The target is a DUF2381 family protein from Cystobacter, or possibly one domain of it. Its site combines a long helix with neighbouring strands and loops.

Target sequence: MHPAPLYLLLTLVLRQATPEPMPAPRPSCVDRQRIDLSARAAAGVQEICIAPGSLTGFVFDQPASVDLEEEVRFGRVLRGRDSISFVSPPDLAPGERLRLSVRFEREPPEQGVTFMLVAHPGQVTHQVDVFHDGRSRASLWQEIEEERAKNQRLGEENQSLHGQLNAPGGLLRVFLNGELGRQGIVSRVLSVNVSWNVENSLTILDGTVFRSFNSVAVQVSVKNSGTAPWKVEKAMLVANQGQRLEGIRFGPPQAIYPGVTRAIFVEARAAPGTPLEALTLTLNEEGPRSITMENIPLP

The starting design, an 80-residue minibinder, meets this site with a short strand and two helices: GEEKYFSADGFELFILLKEAQSLYKEAKSRLAAYEALGDDSEDIQELIEEVEEDLEEAQELITEIKEQMAEADEDLDDDD

Predicted complex (target, then binder):
């Protein structure tokens, strides 16, 4: 079984390395051309259309130095670390060929590449995007390291939970608002039918409401389908008559990263004998995204 | 939907259970993504091994937490 994304990309590029039709006239020049050097077979030197007095630019996916044959004939030549732009000579003859030789900074000189600039009447390639490996080696290495960091974070969270599980006296500080009676804590699983607009990247997947002698709590599982981490900065519980409950505590403190689902717990004090029928939960980040869950029934 | 009763310890364990289930789900999703690559490279195989270990540890946590929850709630009075 072959590695799919990286290996398949290389095999797909091999199909693109098939030489252009040899016996027919070359196809019309394209305005913007992409060249993947990892797909180079024995097809030979890549040809690039230029035209007298016209601008052509090369952009590389990594730092490169460029040697332009007969550079003194070219108009404006601008070099960057990973690019070169030039105005082709006004005196080009039709079919004239000039070499553009590229050496990549991180490679041995023998791995350089030569492009052939070929003069065409009436059509020119204005931009050539050159990909050394189809995907930069440094970019691939960075992706692997990012994935390793994510896996390490999971392992650290596992170890943290294991330590909490084995700690005597546990982490009861979330619900240390008052005494626990013999009745303990009663709970009810919520039937979550959350309607959210298409501009909201947060989804409630499940929830549970809790009641004790002197407190209430709500658990919600939140999925972040957005592109940025979401961290609760403020939580609020409001009773059905509009009074805000006091003594708000919530956790865990960590952000919910893109694609991740996490449980969030919110606790508030509720004096004994307070007639509470339903709650509204609001969770806000520092940014614009929020969650509101209305009409949460109490057990 | 029916009501369920928790001791204070049982509730604390419920918090840990939800966290462990979240870690399990994340590890499972990442493993599936790595396996879908079909990549035999050493780097990808190391990622797979790392997340498989995380997945196993999360599953063990879930099992242990559930056992401790059952013990914590044994003493709740059924007569009341």
């Amino acid at each position: 079984m072959h590695p799919a994304p990286l290996y398949l990309l290389l095999t797909l590029v091999l199909r693109q390395a098939t030489p252009e039709p040899m016996p027919a006239p070359r196809p019309s020049c394209v305005d913007r051309q992409r060249i993947d050097l990892s797909a180079r077979a024995a097809a030979g030197v890549q040809e690039i259309c230029i035209a007298p007095g016209s601008l052509t630019g090369f952009v590389f996916d990594q730092p490169a130095s460029v040697d332009l044959e007969e550079e003194v004939r070219f108009g404006r030549v601008l070099r960057g670390r990973d690019s070169i732009s030039f105005v082709s000579p006004p005196d080009l003859a039709p079919g004239e060929r000039l070499r553009l030789s590229v050496r990549f900074e991180r490679e041995p000189p023998e791995q350089g590449v030569t492009f052939m600039l070929v003069a065409h009447p009436g059509q020119v390639t204005h931009q050539v995007d050159v990909f050394h490996d189809g995907r930069s080696r440094a970019s691939l290495w960075q992706e692997i390291e990012e994935e390793r960091a994510k896996n390490q974070r999971l392992g650290e969270e596992n170890q943290s939970l294991h330590g909490q599980l084995n700690a005597p006296g546990g982490l009861l500080r979330v619900f240390l608002n008052g005494e626990l009676g013999r009745q303990g804590i009663v709970s009810r699983v919520l039937s979550v039918n959350v309607s959210w607009n298409v501009e909201n990247s947060l989804t409630i997947l499940d929830g549970t409401v809790f009641r004790s002698f002197n407190s209430v709590a709500v658990q919600v599982s939140v999925k972040n389908s957005g592109t940025a981490p979401w961290k609760v900065e403020k939580a609020m519980l409001v009773a059905n008559q509009g009074q805000r409950l006091e003594g708000i505590r919530f956790g865990p403190p960590q952000a919910i990263y893109p694609g991740v689902t996490r449980a969030i717990f919110v606790e508030a004090r509720a004096a004994p004998g307070t007639p509470l029928e339903a709650l509204t939960l609001t969770l806000n980040e520092e940014g614009p995204r929020s969650i509101t869950m209305e009409n949460i029934p109490l057990p | 939907g029916e009501e369920k009763y928790f001791s204070a310890d049982g509730f604390e364990l419920f918090i840990l259970l939800k966290e462990a289930q979240s870690l399990y789900k994340e590890a499972k999703s990442r493993l599936a993504a790595y396996e879908a690559l079909g990549d035999d490279s050493e780097d990808i195989q190391e990622l797979i091994e790392e997340v498989e270990e995380d997945l196993e540890e999360a599953q063990e946590l879930i099992t242990e937490i559930k056992e401790q929850m059952a013990e914590a709630d044994e003493d709740l009075d059924d007569d009341d």

Every structure and every verdict on binding here comes from computation, not experiment. Each trial edits the parent sequence, the best design so far, and is compared with it. Edited positions always belong to the binder.

## Positions 14 and 23

What do valine in place of Phe14 and methionine in place of Leu23 do to the first helix? The modelled interface deteriorates sharply, leaving no reliable pose. In the parent sequence, Phe14 lies against the target's Phe210 and Phe265, and Leu23 against its helix from Leu154 to Leu161. Valine may be too small to replace the ring, but methionine could share the blame.

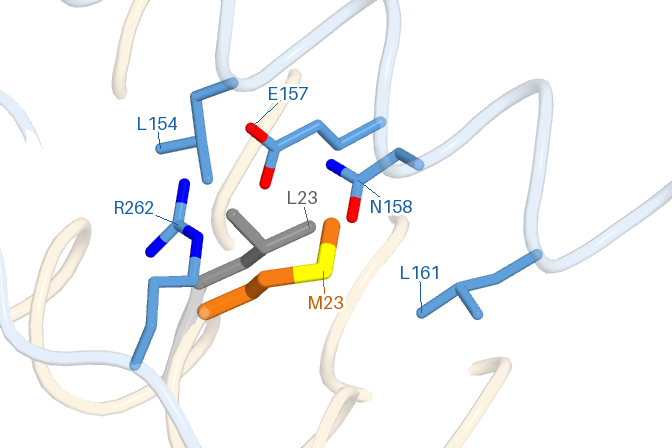
Methionine in place of Leu23 near target Leu154, Glu157, Asn158 and Leu161, with the old side chain gray, the new one orange and target residues blue. Here and below, any dashes link polar atoms that lie close in one sampled model; the text counts only contacts that most of the models share.

## Positions 3 and 16

How about phenylalanine in place of Glu3, in the opening loop, with serine in place of first-helix Leu16? This variant is predicted to bind far worse. Phe3 still touches the target's Val186 and Pro299 but cannot keep glutamate's salt bridge to Arg188. Ser16 gives up leucine's packing on the target's Gln164 and Leu165. Either loss could matter.

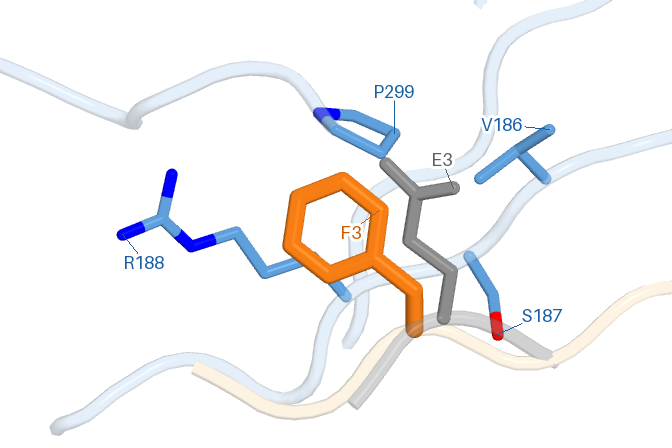
Phenylalanine in place of Glu3, with target Val186, Arg188 and Pro299.

## Positions 1 and 34

Does serine in place of the terminal Gly1, with valine in place of first-helix Tyr34, make a difference? The modelled interface holds about level, and the parent sequence stays. Ser1 adds a hydrogen bond to the backbone of target Val189. Val34 still touches target Glu147 but loses tyrosine's hydrogen bonds to it and Asn151, which seem dispensable or compensated.

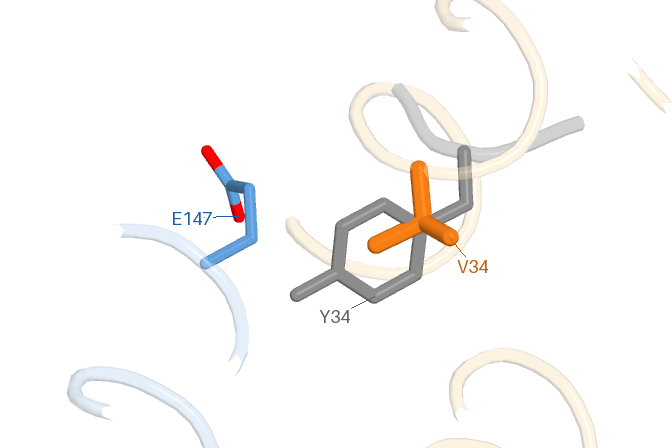
Valine in place of Tyr34 beside target Glu147, with the old binder laid onto the new pose.

## Positions 22 and 65

What follows from asparagine in place of Ser22 and glutamate in place of Ile65, one in each helix? Predicted binding is much worse, and the binder finds no dependable placement. Ser22 normally rests against the target's Arg262, and Ile65 against its Leu165. Crowding at the former or a charge beside that leucine could be responsible.

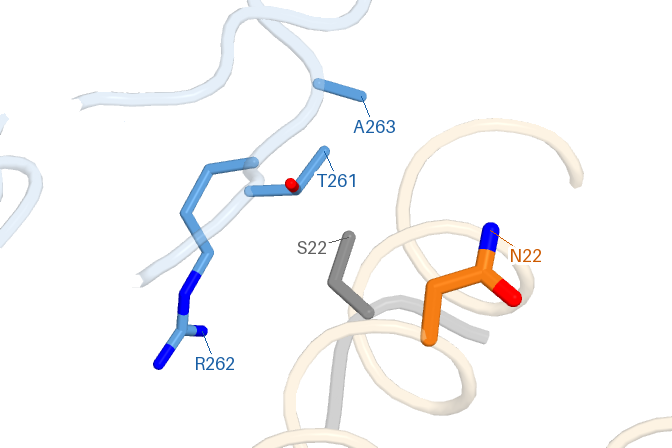
Asparagine in place of Ser22, overlaid on the earlier pose near target Thr261, Arg262 and Ala263.

## Positions 26 and 47

Suppose the first helix takes leucine in place of Glu26, and the second lysine in place of Leu47? The modelled interface deteriorates severely, with no trustworthy pose. Leucine cannot keep Glu26's salt bridge to target Arg262. Lysine brings a positive charge where Leu47 packs on target Glu147 and Arg148, so repulsion from the arginine is another possible cause.

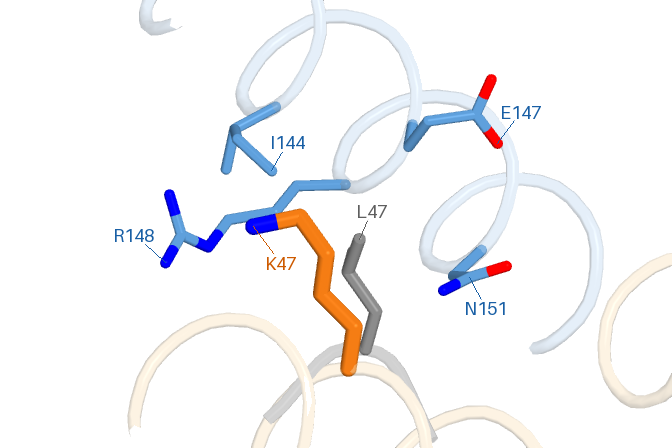
Lysine in place of Leu47, overlaid on the earlier pose near target Ile144, Glu147 and Arg148.

## Positions 16 and 46

What comes of aspartate in place of both Leu16 and second-helix Glu46? The design is predicted to bind far worse, and its placement becomes uncertain. Asp46 offers a shorter reach than the glutamate that pairs with target Arg148. Asp16 puts a charge where leucine meets target Leu165. Both small, polar replacements for Leu16 have now accompanied large losses.

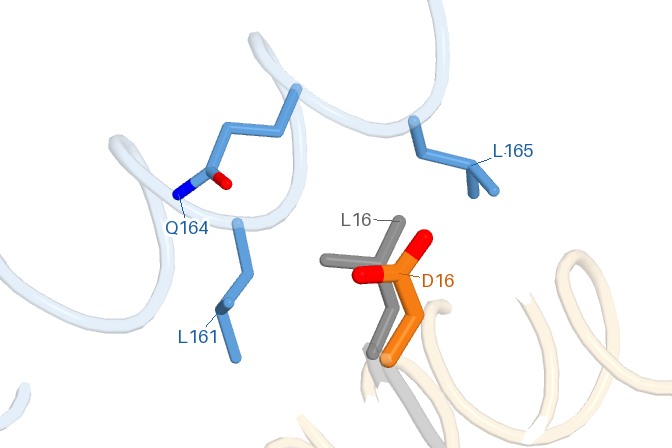
Aspartate in place of Leu16, overlaid on the earlier pose near target Leu161, Gln164 and Leu165.

## Positions 11 and 14

How does the first helix respond to methionine in place of Phe11 and histidine in place of Phe14? The modelled interface deteriorates. Met11 keeps the contacts with target Ile185 and Phe210 and adds Phe265. His14 retains Phe210 and hydrogen-bonds to target Gln219, but leaves Phe265. This oily patch probably prefers large nonpolar rings, although neither edit is tested alone.

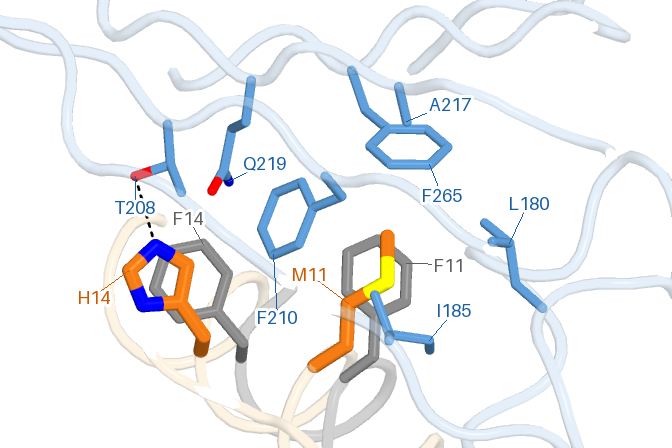
Methionine in place of Phe11 and histidine in place of Phe14, with target Ile185, Phe210, Gln219 and Phe265.

## Positions 19 and 46

And aspartate in place of both first-helix Glu19 and Glu46? Predicted binding is essentially unchanged, so the parent sequence remains. Asp19 still touches target Leu161, while Asp46 loses the salt bridge and only grazes target Arg148. That bridge looks expendable, which points to Asp16 as the likelier culprit in the earlier aspartate pair.

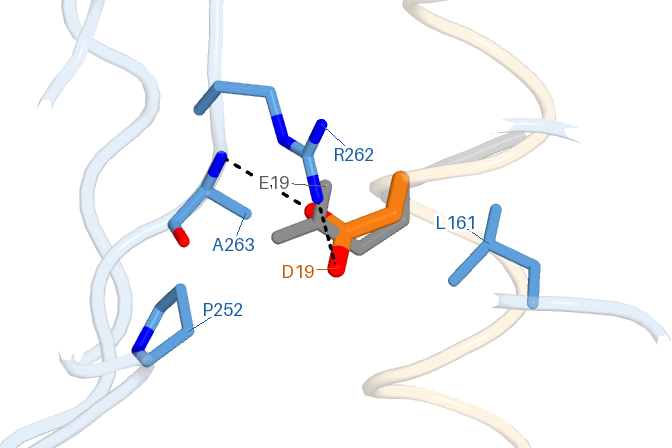
Aspartate in place of Glu19, with target Leu161 and Arg262.

## Positions 30 and 54

What happens with glutamine in place of first-helix Arg30 and glutamate in place of second-helix Asp54? The modelled interface is much the same, and neither edit is kept. Gln30 trades a salt bridge for a hydrogen bond to target Glu147 and removes a like charge near Lys150. Glu54 adds a side-chain hydrogen bond to target Asn158. Gains and losses may cancel.

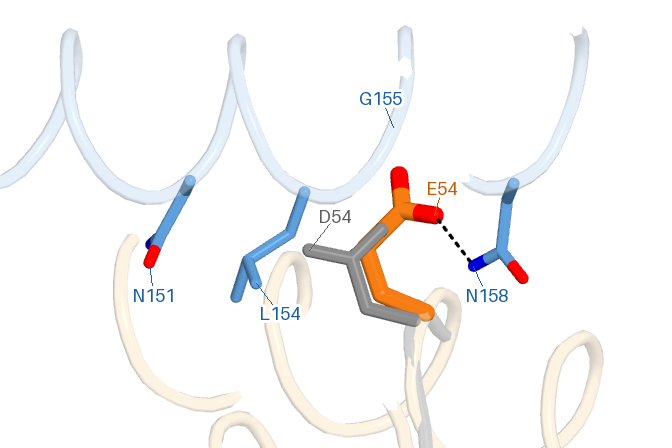
Glutamate in place of Asp54, with target Leu154, Gly155 and Asn158.

## Positions 26 and 34

What about asparagine in place of Glu26, together with valine in place of Tyr34? The modelled interface improves, and both edits enter the parent sequence. Asn26 gives up the salt bridge to target Arg262, stays against Val260 and hydrogen-bonds to the backbone of Thr261. Val34 again simply touches target Glu147, while the binder's Phe14 gains contact with target Thr208 and Gln219.

Since valine appeared earlier in a neutral pair, Asn26 is the likelier contributor. Its short amide suits a backbone partner, which leucine's side chain could not hydrogen-bond to.

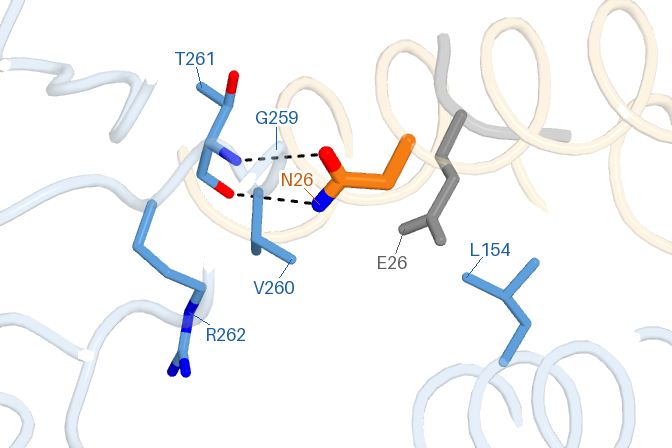
Asparagine in place of Glu26, with target Val260, Thr261 and Arg262.

## Positions 18 and 57

Where do phenylalanine in place of first-helix Lys18 and valine in place of second-helix Glu57 lead? To far worse predicted binding, without a credible pose. Lys18 forms a salt bridge with target Asp206 and lies along Gln219 and Phe265, whereas Glu57 hardly reaches the target. Losing lysine's charge is the more obvious explanation, though valine could also weaken its helix.

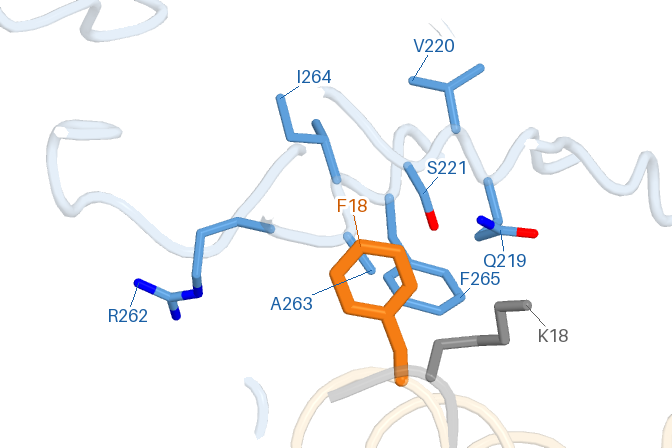
Phenylalanine in place of Lys18, overlaid on the earlier pose near target Gln219 and Phe265.

## Positions 8 and 61

How do glycine in place of first-helix Ala8 and glutamine in place of second-helix Leu61 fare? The modelled interface deteriorates greatly. Gly8 nearly loses alanine's contact with target Gly181, and glycine tends to loosen helices. Gln61 keeps target Leu161 and hydrogen-bonds to Asn158, but loses His162. The new bond apparently cannot make up for the pair's thinner packing.

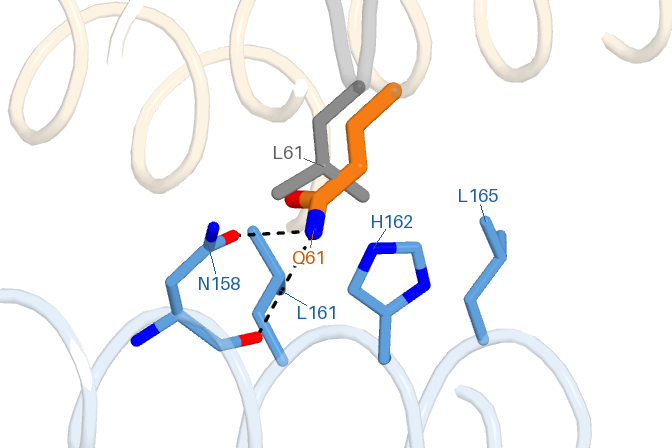
Glutamine in place of Leu61, with target Asn158, Leu161 and His162.

## Positions 6 and 64

What is the effect of histidine in place of Phe6, on the strand, and glycine in place of second-helix Glu64? The variant is predicted to bind much worse. His6 preserves the backbone pairing with target Ile185 and hydrogen-bonds to Ser187, where phenylalanine packs. Gly64 loses contact with target Leu165. Added polarity near Ile185 or a looser helix could explain the decline.

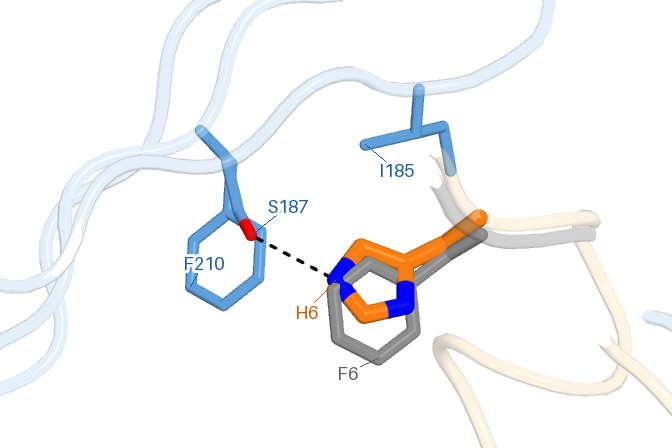
Histidine in place of Phe6 near target Ile185, Ser187 and Phe210, with the old binder laid onto the new pose.

## Positions 6 and 54

What if we put methionine in place of Phe6 and asparagine in place of Asp54? This design is predicted to bind better and becomes the parent sequence. Met6 keeps the backbone pairing and settles against target Ile185 and Phe210, as suits a flexible, nonpolar side chain. Asn54 keeps its backbone bond to target Asn158, adds side-chain hydrogen bonds to Asn151 and Asn158, and touches Leu154. Unlike aspartate or glutamate, its amide both donates and accepts hydrogen bonds. Either edit may supply the gain.

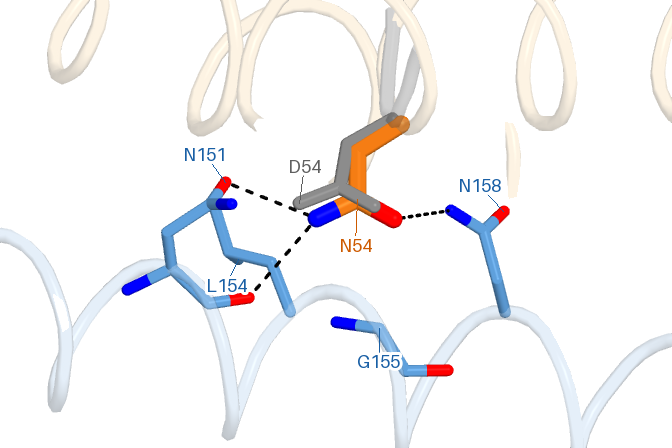
Asparagine in place of Asp54, with target Asn151, Leu154 and Asn158.

## Positions 11 and 39

What does glutamate in place of both Phe11 and Asp39, in the loop between the helices, bring? The modelled interface deteriorates drastically, leaving no convincing pose, and the edits are dropped. Phe11 sits among the target's Leu176, Leu180, Ile185 and Phe210, while Asp39 has no consistent partner. Burying a charge in that hydrophobic cluster is the probable cause.

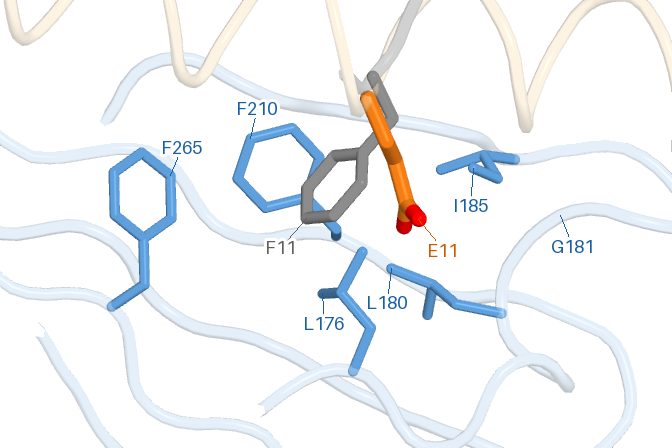
Glutamate in place of Phe11, overlaid on the earlier pose near target Leu176, Leu180, Ile185 and Phe210.

## What the target wants

The best design carries Met6, Asn26, Val34 and Asn54. Its modelled interface is confident, and it is predicted to bind far better than the start.

Final sequence: GEEKYMSADGFELFILLKEAQSLYKNAKSRLAAVEALGDDSEDIQELIEEVEENLEEAQELITEIKEQMAEADEDLDDDD

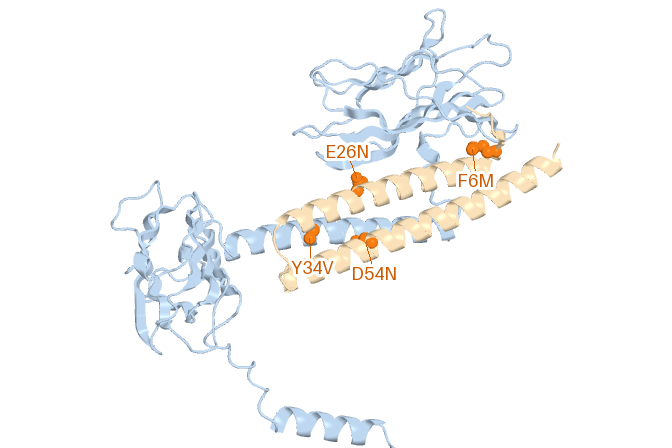
The whole final complex, with the target pale blue, the binder pale orange and side chains that differ from the start as orange spheres.

Because every trial pairs edits, single-position preferences remain inferences. The predictions favor a binder strand paired with target Ile185 and Ser187, and nonpolar side chains at binder positions 6, 11 and 14, namely methionine and two phenylalanines, around target Phe210. Along the target's long helix, they favor keeping the binder's Leu16, Leu23, Leu47, Leu61 and Ile65.

At the polar contacts, they favor short amides: Asn26 against the backbone of target Thr261, and Asn54 between target Asn151 and Asn158. Lys18 appears worth keeping opposite target Asp206, whereas binder positions 19, 30, 34 and 46 look more forgiving. They weigh against charged or polar replacements in the hydrophobic contacts, and against glycine in the helices.